Side-chain replacements in a minibinder for an archaeal DUF3227 protein

The target is a DUF3227 domain-containing protein from Archaea, with this sequence: MSSSVSTMPQDDFRTSWKTNRTSSKLAQEKTFSSMLQLSIGEGVKAALGQAILGVLNGQGMFNEATDPKEFHRKLQSVFGSGAGVLEKVIVKDLFRKLNIPYNSQERFDYGEALERAKEACAMEARKK

The site is mostly helical. It spans target residues K45 to V55 and Q76 to K92, with Y102 in a loop, and includes the nonpolar side chains of L48, I52, V78, F79, V85 and V89.

The starting binder has 90 residues: SRRRRERRQRRRLRRYFRKLASLVAREADGIPDGDIDDFIDDLEDLIDDIEDDLDENGDDMPDYIRRSSNAILGFLRDKLELMERRRRLR

Folding the sequences together gives this model.
């Protein structure tokens, strides 16, 4: 297995494996991103109404929402300490769609919640 | 200057959103019957602030600030009506 760790068999195997994983990950990210946008719309509408959802969308508030640190910074800049209220409403709807139990007694972390949702999307995609 | 005026108007709009988010959080936590009057007062205070701002500065507001302020106002007025009904049934 020396330098005949010949890159050909190993490289082909690795390339095929990485290509397959990359395609599956891209599909999972698109599914997750779509579900997140639906939950933002439903959650913000439920908390603040359609008119406020509309003006926030028009200002780009929810662009790039899959980046949890940037999303939090944008919400914080507008809502201050109230950013967490909106994040919780969004996650509660997202977890409902993914059949993840929402535990209001648990300490809330938006980034952690999104990672759990991504994992749930990945598991559903494997089941078909 | 026009840029300084718009920055002040944006700061006021952010303050309105922060107060709005605070009110939404209080309602979500549950408003005890003994706090309903105070919650209504806080709704009315924010409504008055935004109405005064629109009356005084509306002609000079950029569209996105005026539309955002009116959207908040509509939400607050609807919430006030619901809270006043809850107070009557208390």
């Amino acid at each position: 297995m020396s330098s005949s760790v010949s890159t050909m068999p190993q490289d082909d195997f690795r390339t095929s494996w990485k290509t397959n994983r990359t395609s599956s990950k891209l599909a999972q990210e698109k599914t997750f991103s779509s579900m997140l946008q639906l939950s933002i719309g439903e959650g913000v509408k439920a908390a603040l109404g359609q008119a406020i959802l509309g003006v926030l969308n028009g200002q780009g508030m929810f662009n790039e929402a899959t980046d949890p640190k940037e999303f939090h910074r944008k919400l914080q800049s507008v809502f201050g300490s109230g950013a967490g209220v909106l994040e919780k409403v969004i996650v509660k709807d997202l977890f409902r769609k993914l059949n993840i139990p929402y535990n209001s007694q648990e300490r809330f972390d938006y980034g952690e919640a999104l990672e759990r949702a991504k994992e749930a999307c990945a598991m559903e995609a494997r089941k078909k | 200057s026009r840029r300084r005026r718009e920055r002040r108007q944006r700061r006021r709009l952010r303050r309105y959103f922060r107060k709005l988010a605070s009110l939404v959080a209080r309602e979500a936590d549950g408003i005890p019957d003994g706090d309903i009057d105070d919650f209504i007062d806080d709704l009315e205070d924010l409504i008055d602030d935004i109405e005064d701002d629109l009356d005084e500065n509306g002609d000079d507001m950029p569209d996105y600030i005026r539309r955002s302020s009116n959207a908040i106002l509509g939400f607050l007025r609807d919430k006030l009506e619901l809270m006043e009904r809850r107070r009557r049934l208390r």

On binder helix 1, F17 lies against target L56, V78 and F79, L20 against target L48, and A21 against target F79 and G82. Binder R18 hydrogen-bonds to the target's S77 backbone. On binder helix 3, S68 hydrogen-bonds to target Q59, while A71 and F75 meet the target around I52.

Each variant is built from and compared with the reference, the best design so far. All structures and effects come from computer prediction, and none is confirmed by experiment.

Q: Is predicted binding preserved, improved, or reduced following A71->W and F75->G?

A: Greatly reduced. In the reference, binder A71 sits against target A51, I52 and V55, and binder F75 covers target A47, L48 and I52. The variant has no reliable pose. Tryptophan may crowd the first spot while glycine empties the second.

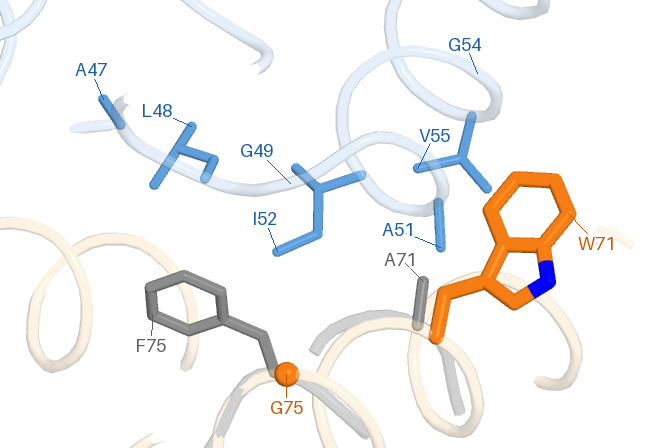
A71->W and F75->G are overlaid on the reference pose near target L48, A51, I52 and V55, with old side chains gray, new ones orange and target residues blue. Each close-up shows one of several predicted models, with close polar atoms joined by dashes; a bond that most other predictions lack is treated as absent in the text.

Q: Is modelled binding enhanced by the variant with R18->K and I72->L?

A: No, sharply diminished. Binder R18 normally bonds to target S77 and rests on target F79 and G80, whereas binder I72 only grazes target I52. Lysine may fail to stand in for arginine's broad hydrogen-bonding tip, but the variant cannot be placed with confidence.

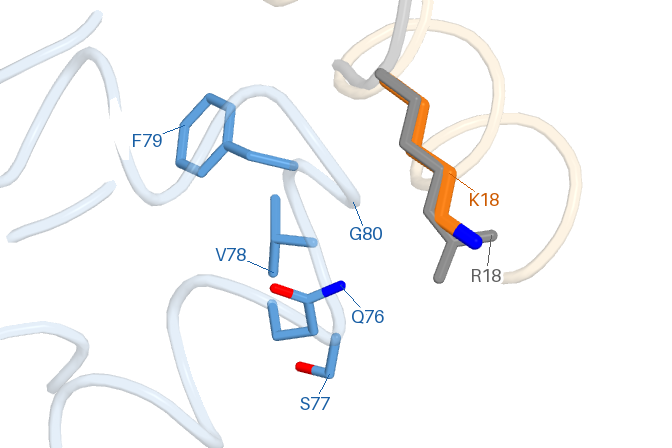
R18->K is shown beside target S77, F79 and G80.

Q: Do R14->K, R67->L and S68->I leave predicted binding increased, decreased, or unchanged?

A: Decreased, by a wide margin. Both binder arginines only brush the target, but isoleucine cannot make the side-chain hydrogen bond that binder S68 offers target Q59. That loss may contribute, though there is no dependable pose to check.

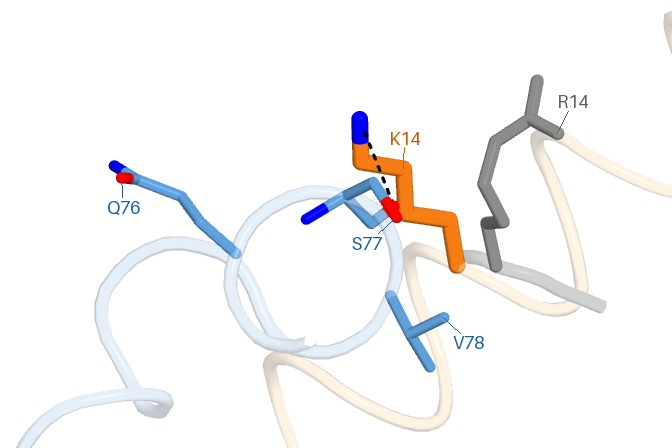
R14->K is shown near target Q76, S77 and V78.

Q: Do A21->M, A28->F and F75->H confer improved recognition of the target?

A: Yes, predicted recognition improves. Binder M21 keeps alanine's contacts and also reaches target L48, V85 and L86. Binder F28 meets target K88, V89 and K92, where alanine has no lasting contact. Binder H75 stays against target L48 and I52 and hydrogen-bonds to the backbone of target A47 and L48. Wider nonpolar coverage plausibly helps, including a ring against the lysines' hydrocarbon stems, but no replacement is tested alone. All three enter the reference.

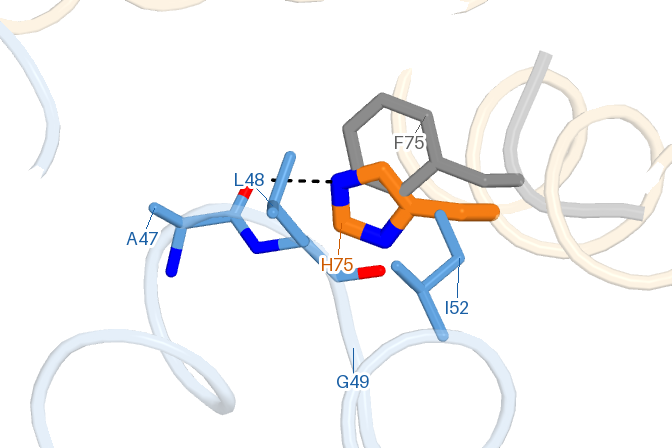
F75->H is shown with target A47, L48, G49 and I52.

Q: Does R14->D compromise binding?

A: Yes, predicted binding is badly compromised. Binder R14 skims target S77 and V78, and aspartate skims only the latter. So small a contact change does not explain the result; charge reversal or aspartate's poor fit to helices might.

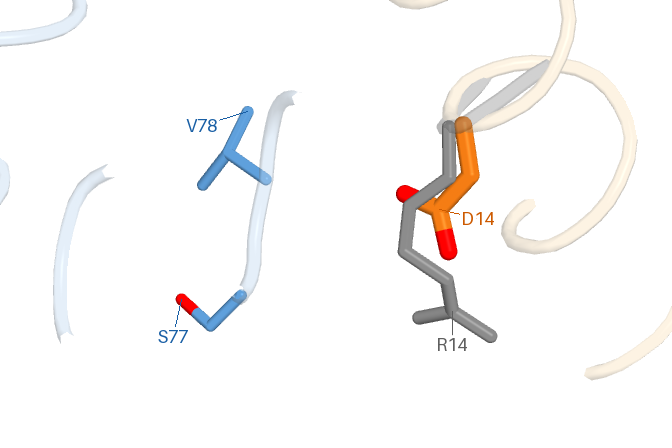
R14->D is shown beside target S77 and V78.

Q: Is computed binding preserved, improved, or reduced following L20->W and V24->L?

A: Much reduced. Binder W20 still meets target L48, and binder L24 presses more firmly than valine on target A47 and V85. Elsewhere, binder H75 gains packing but loses its bond to target L48, binder F17 leaves target V78, and binder M21 leaves target V85. The added bulk seems to unsettle its neighbours.

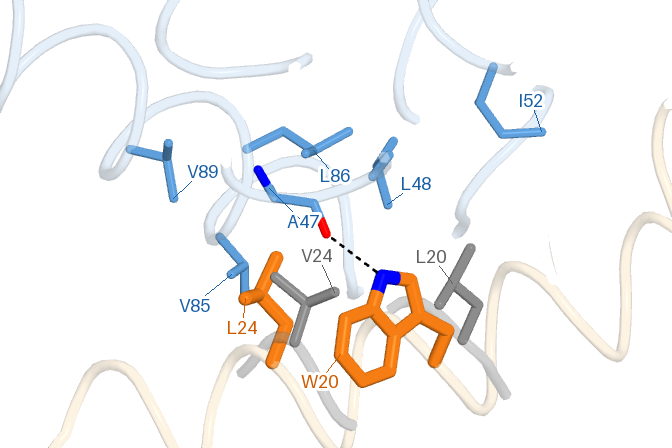
V24->L and L20->W are shown among target A47, L48 and V85.

Q: Is predicted binding enhanced by R18->W, F28->W and A71->V together?

A: No, strongly diminished. Binder W18 keeps the contacts with target F79 and G80, and binder V71 those with target A51 and I52, but binder W28 loses target K88. Bulkier shapes may fit less well, although the contacts say little about so large a drop.

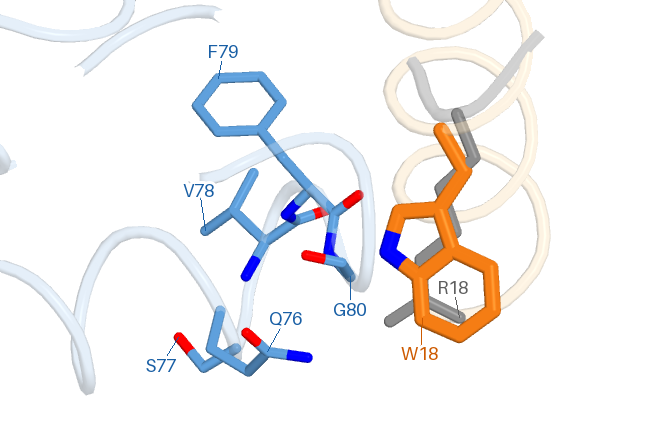
R18->W is shown with target S77, F79 and G80.

Q: Is modelled binding increased, decreased, or unchanged by V24->M?

A: Greatly decreased. Binder V24 lightly touches target A47, L48 and V85; methionine settles on the first two and leaves the third. A long side chain may suit this space less well than compact valine.

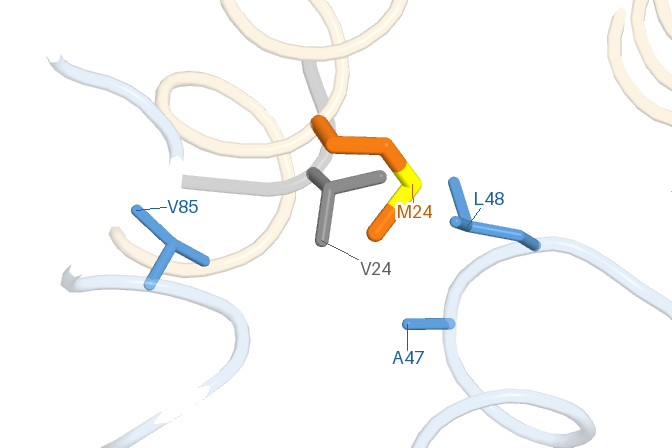
V24->M is shown among target A47, L48 and V85.

Q: Do F17->V and H75->L confer improved recognition?

A: No, predicted recognition worsens severely. No trustworthy pose emerges. Valine offers less surface than binder F17 for covering target V78 and F79, and leucine cannot reproduce the hydrogen bonds of binder H75. Losing either ring could matter.

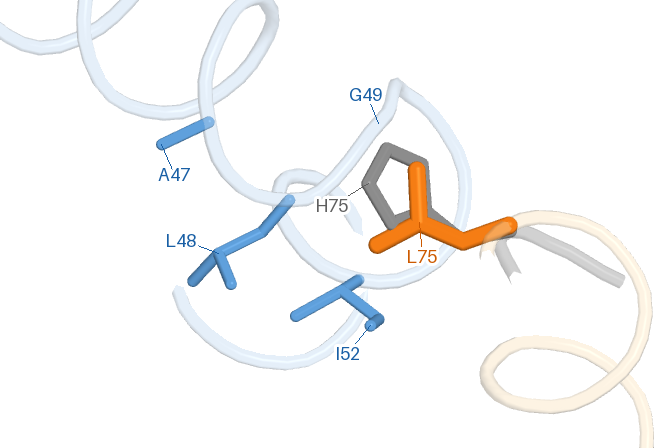
H75->L is shown beside target A47, L48 and I52.

Q: Does M21->Y compromise binding?

A: Yes, expected binding falls steeply. Binder M21 nestles among target L48, F79, G82, V85 and L86, while tyrosine merely grazes the last three. A rigid ring with a polar tip probably cannot follow this nonpolar hollow as flexible methionine does.

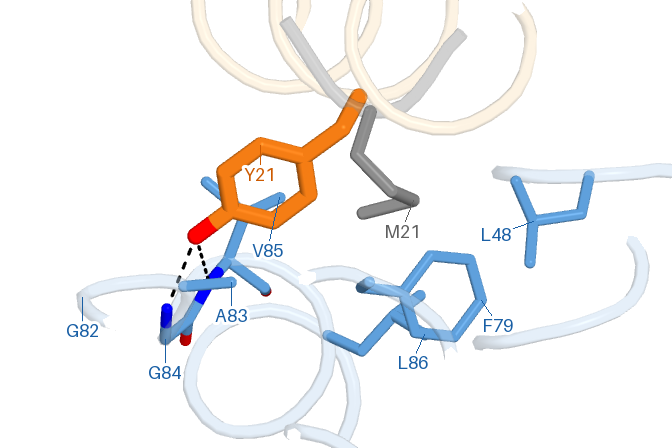
M21->Y is shown among target L48, F79, G82, V85 and L86.

Q: Is predicted binding preserved, improved, or reduced following M21->A, V24->A and A25->L?

A: Heavily reduced. Binder A21 gives up target L48, V85 and L86, while binder positions 24 and 25 keep their partners. The emptied hollow is the likeliest cause, though it is not isolated here.

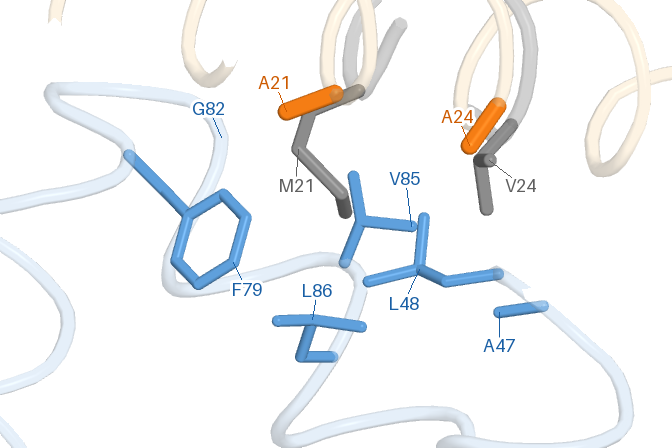
M21->A and V24->A are shown with target L48, F79, V85 and L86.

Q: Is modelled binding enhanced by the F17->Y variant?

A: Yes, enhanced. Both rings lie against target V78 and F79, and the added hydroxyl shows no hydrogen bond to the target, so the contacts leave the gain unexplained. Binder Y17 joins the reference.

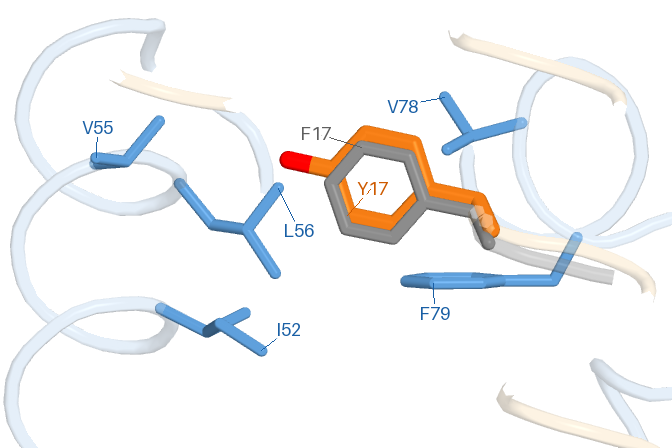
F17->Y is shown near target I52, V78 and F79.

Q: Do Y17->F, R18->L and L20->R leave computed binding increased, decreased, or unchanged?

A: Sharply decreased. The binder shifts, and its ring at 17 moves from target V78 and F79 to target L48 and I52. Binder L18 lacks arginine's bond to target S77, and binder H75 loses its bond to target L48, although binder R20 gains one to the target's A47 backbone. Giving up tyrosine and arginine together may loosen this end of the interface.

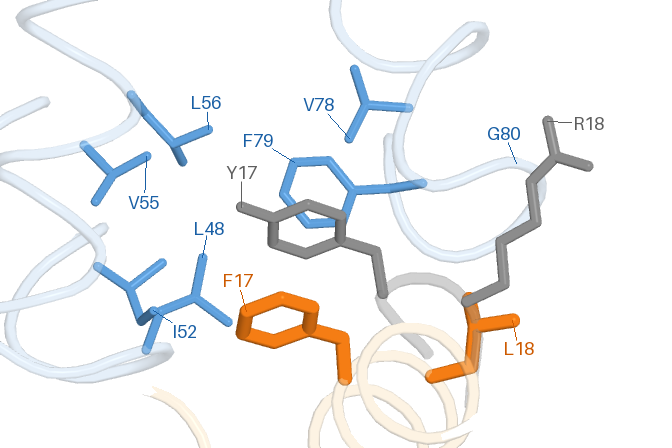
Y17->F and R18->L are shown with target L48, I52, V78 and F79.

Q: Do L20->R and H75->F confer improved recognition?

A: Yes, predicted recognition improves. Binder R20 keeps leucine's contact with target L48 and hydrogen-bonds to the target's A47 backbone. Binder F75 trades histidine's hydrogen bonds for packing across target A47, L48 and G49. Binder R18 gains a bond to the target's V78 backbone, while binder M21 loses target V85 and L86. Arginine may take over histidine's polar role, but the credit belongs to the pair. Both enter the reference.

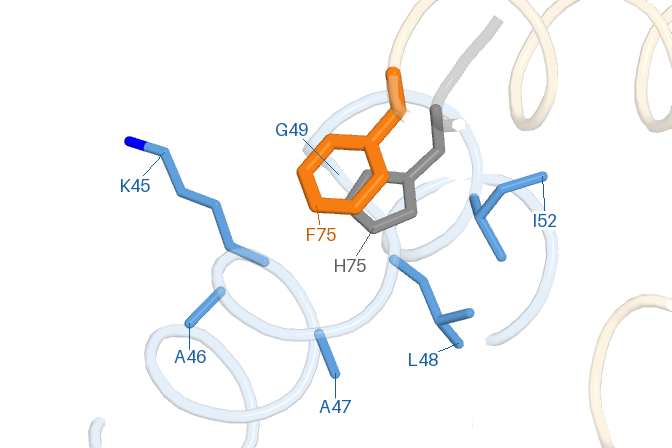
H75->F is shown beside target A47, L48, G49 and I52.

Q: Do E27->R and M83->K compromise binding?

A: Yes, predicted binding suffers greatly. Neither original binder residue holds a steady contact, and the variant's pose is uncertain, so contacts give no explanation. Added positive charge might repel target K92 or strain the arginine-rich binder itself.

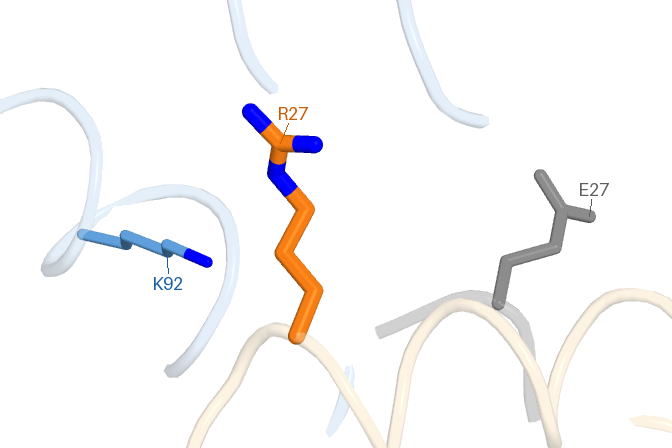
E27->R is overlaid on the reference pose near target K92.

Q: Is modelled binding preserved, improved, or reduced following M21->L, A25->L and F28->Y?

A: Far reduced. In the reference, binder M21 meets target L48, F79 and G82, binder A25 meets target V85, and binder F28 meets target K88, V89, K92 and Y102. Branched leucines or an added hydroxyl may fit poorly, but the variant yields no reliable pose to distinguish these possibilities.

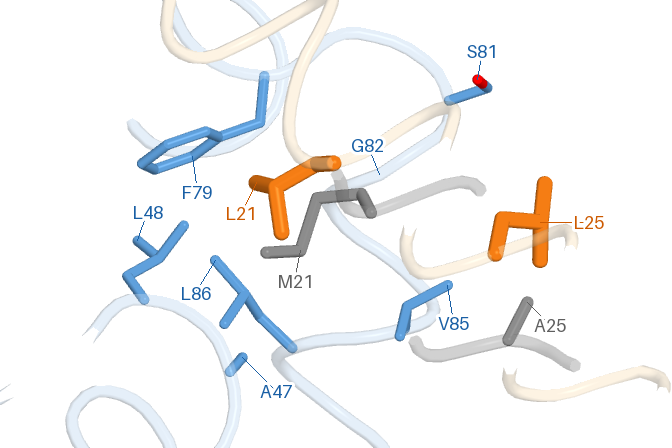
M21->L and A25->L are shown among target L48, F79, G82 and V85.

Q: Is predicted binding enhanced by the V24->E variant?

A: No, greatly diminished. Binder V24 rests on target A47 and V85, and glutamate keeps only the latter. The pose moves, and binder A71 loses target I52. Placing a charge between nonpolar side chains is probably costly.

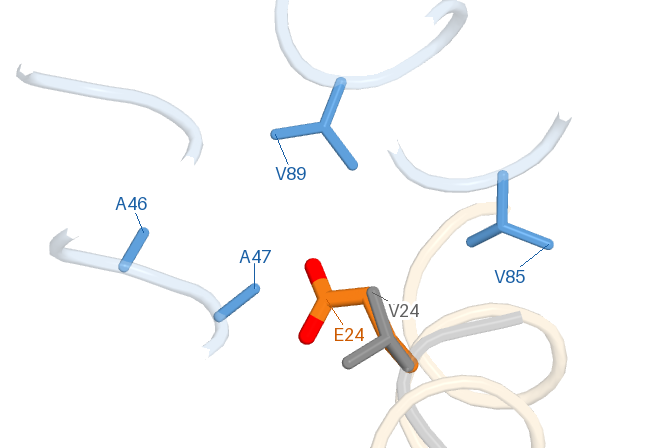
V24->E is shown near target A47, V85 and V89.

The best design carries F17->Y, L20->R, A21->M and A28->F, with phenylalanine restored at 75. It has a confidently modelled interface and is predicted to bind far better than the start.

Its sequence is: SRRRRERRQRRRLRRYYRKRMSLVAREFDGIPDGDIDDFIDDLEDLIDDIEDDLDENGDDMPDYIRRSSNAILGFLRDKLELMERRRRLR

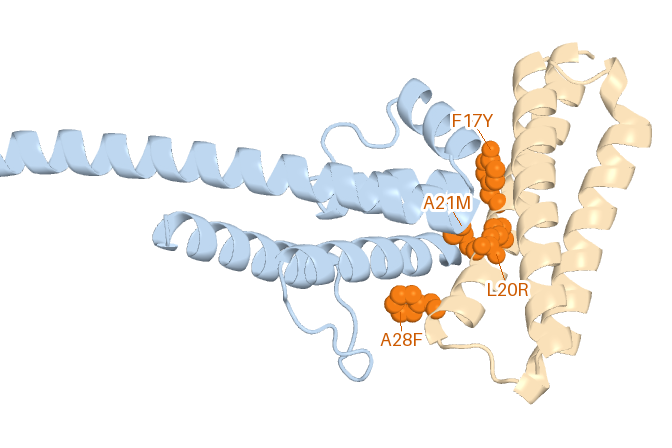
The final complex shows the target in pale blue and the binder in pale orange, with side chains that differ from the start as orange spheres.

The predictions favor a nonpolar centre edged by hydrogen bonds to the target's backbone. Binder helix 1 carries most of the interface: tyrosine at 17 against target I52, V78 and F79, flexible methionine at 21 among target L48, F79 and G82, and phenylalanine at 28 beside target V89 and K92. Binder arginines at 18 and 20 bond to the backbone of target S77 and V78, and of target A47, respectively. Binder helix 3 adds a ring at 75 over target L48, with phenylalanine favored alongside binder R20.

The predictions also favor compact valine at binder position 24 and, on evidence from combined replacements only, alanine at 25 and 71. They argue against methionine or glutamate at 24, tyrosine at 21 and aspartate at 14. Less directly, they warn against removing the rings at 17 and 75, replacing binder R18, or adding positive charge at 27 and 83 together.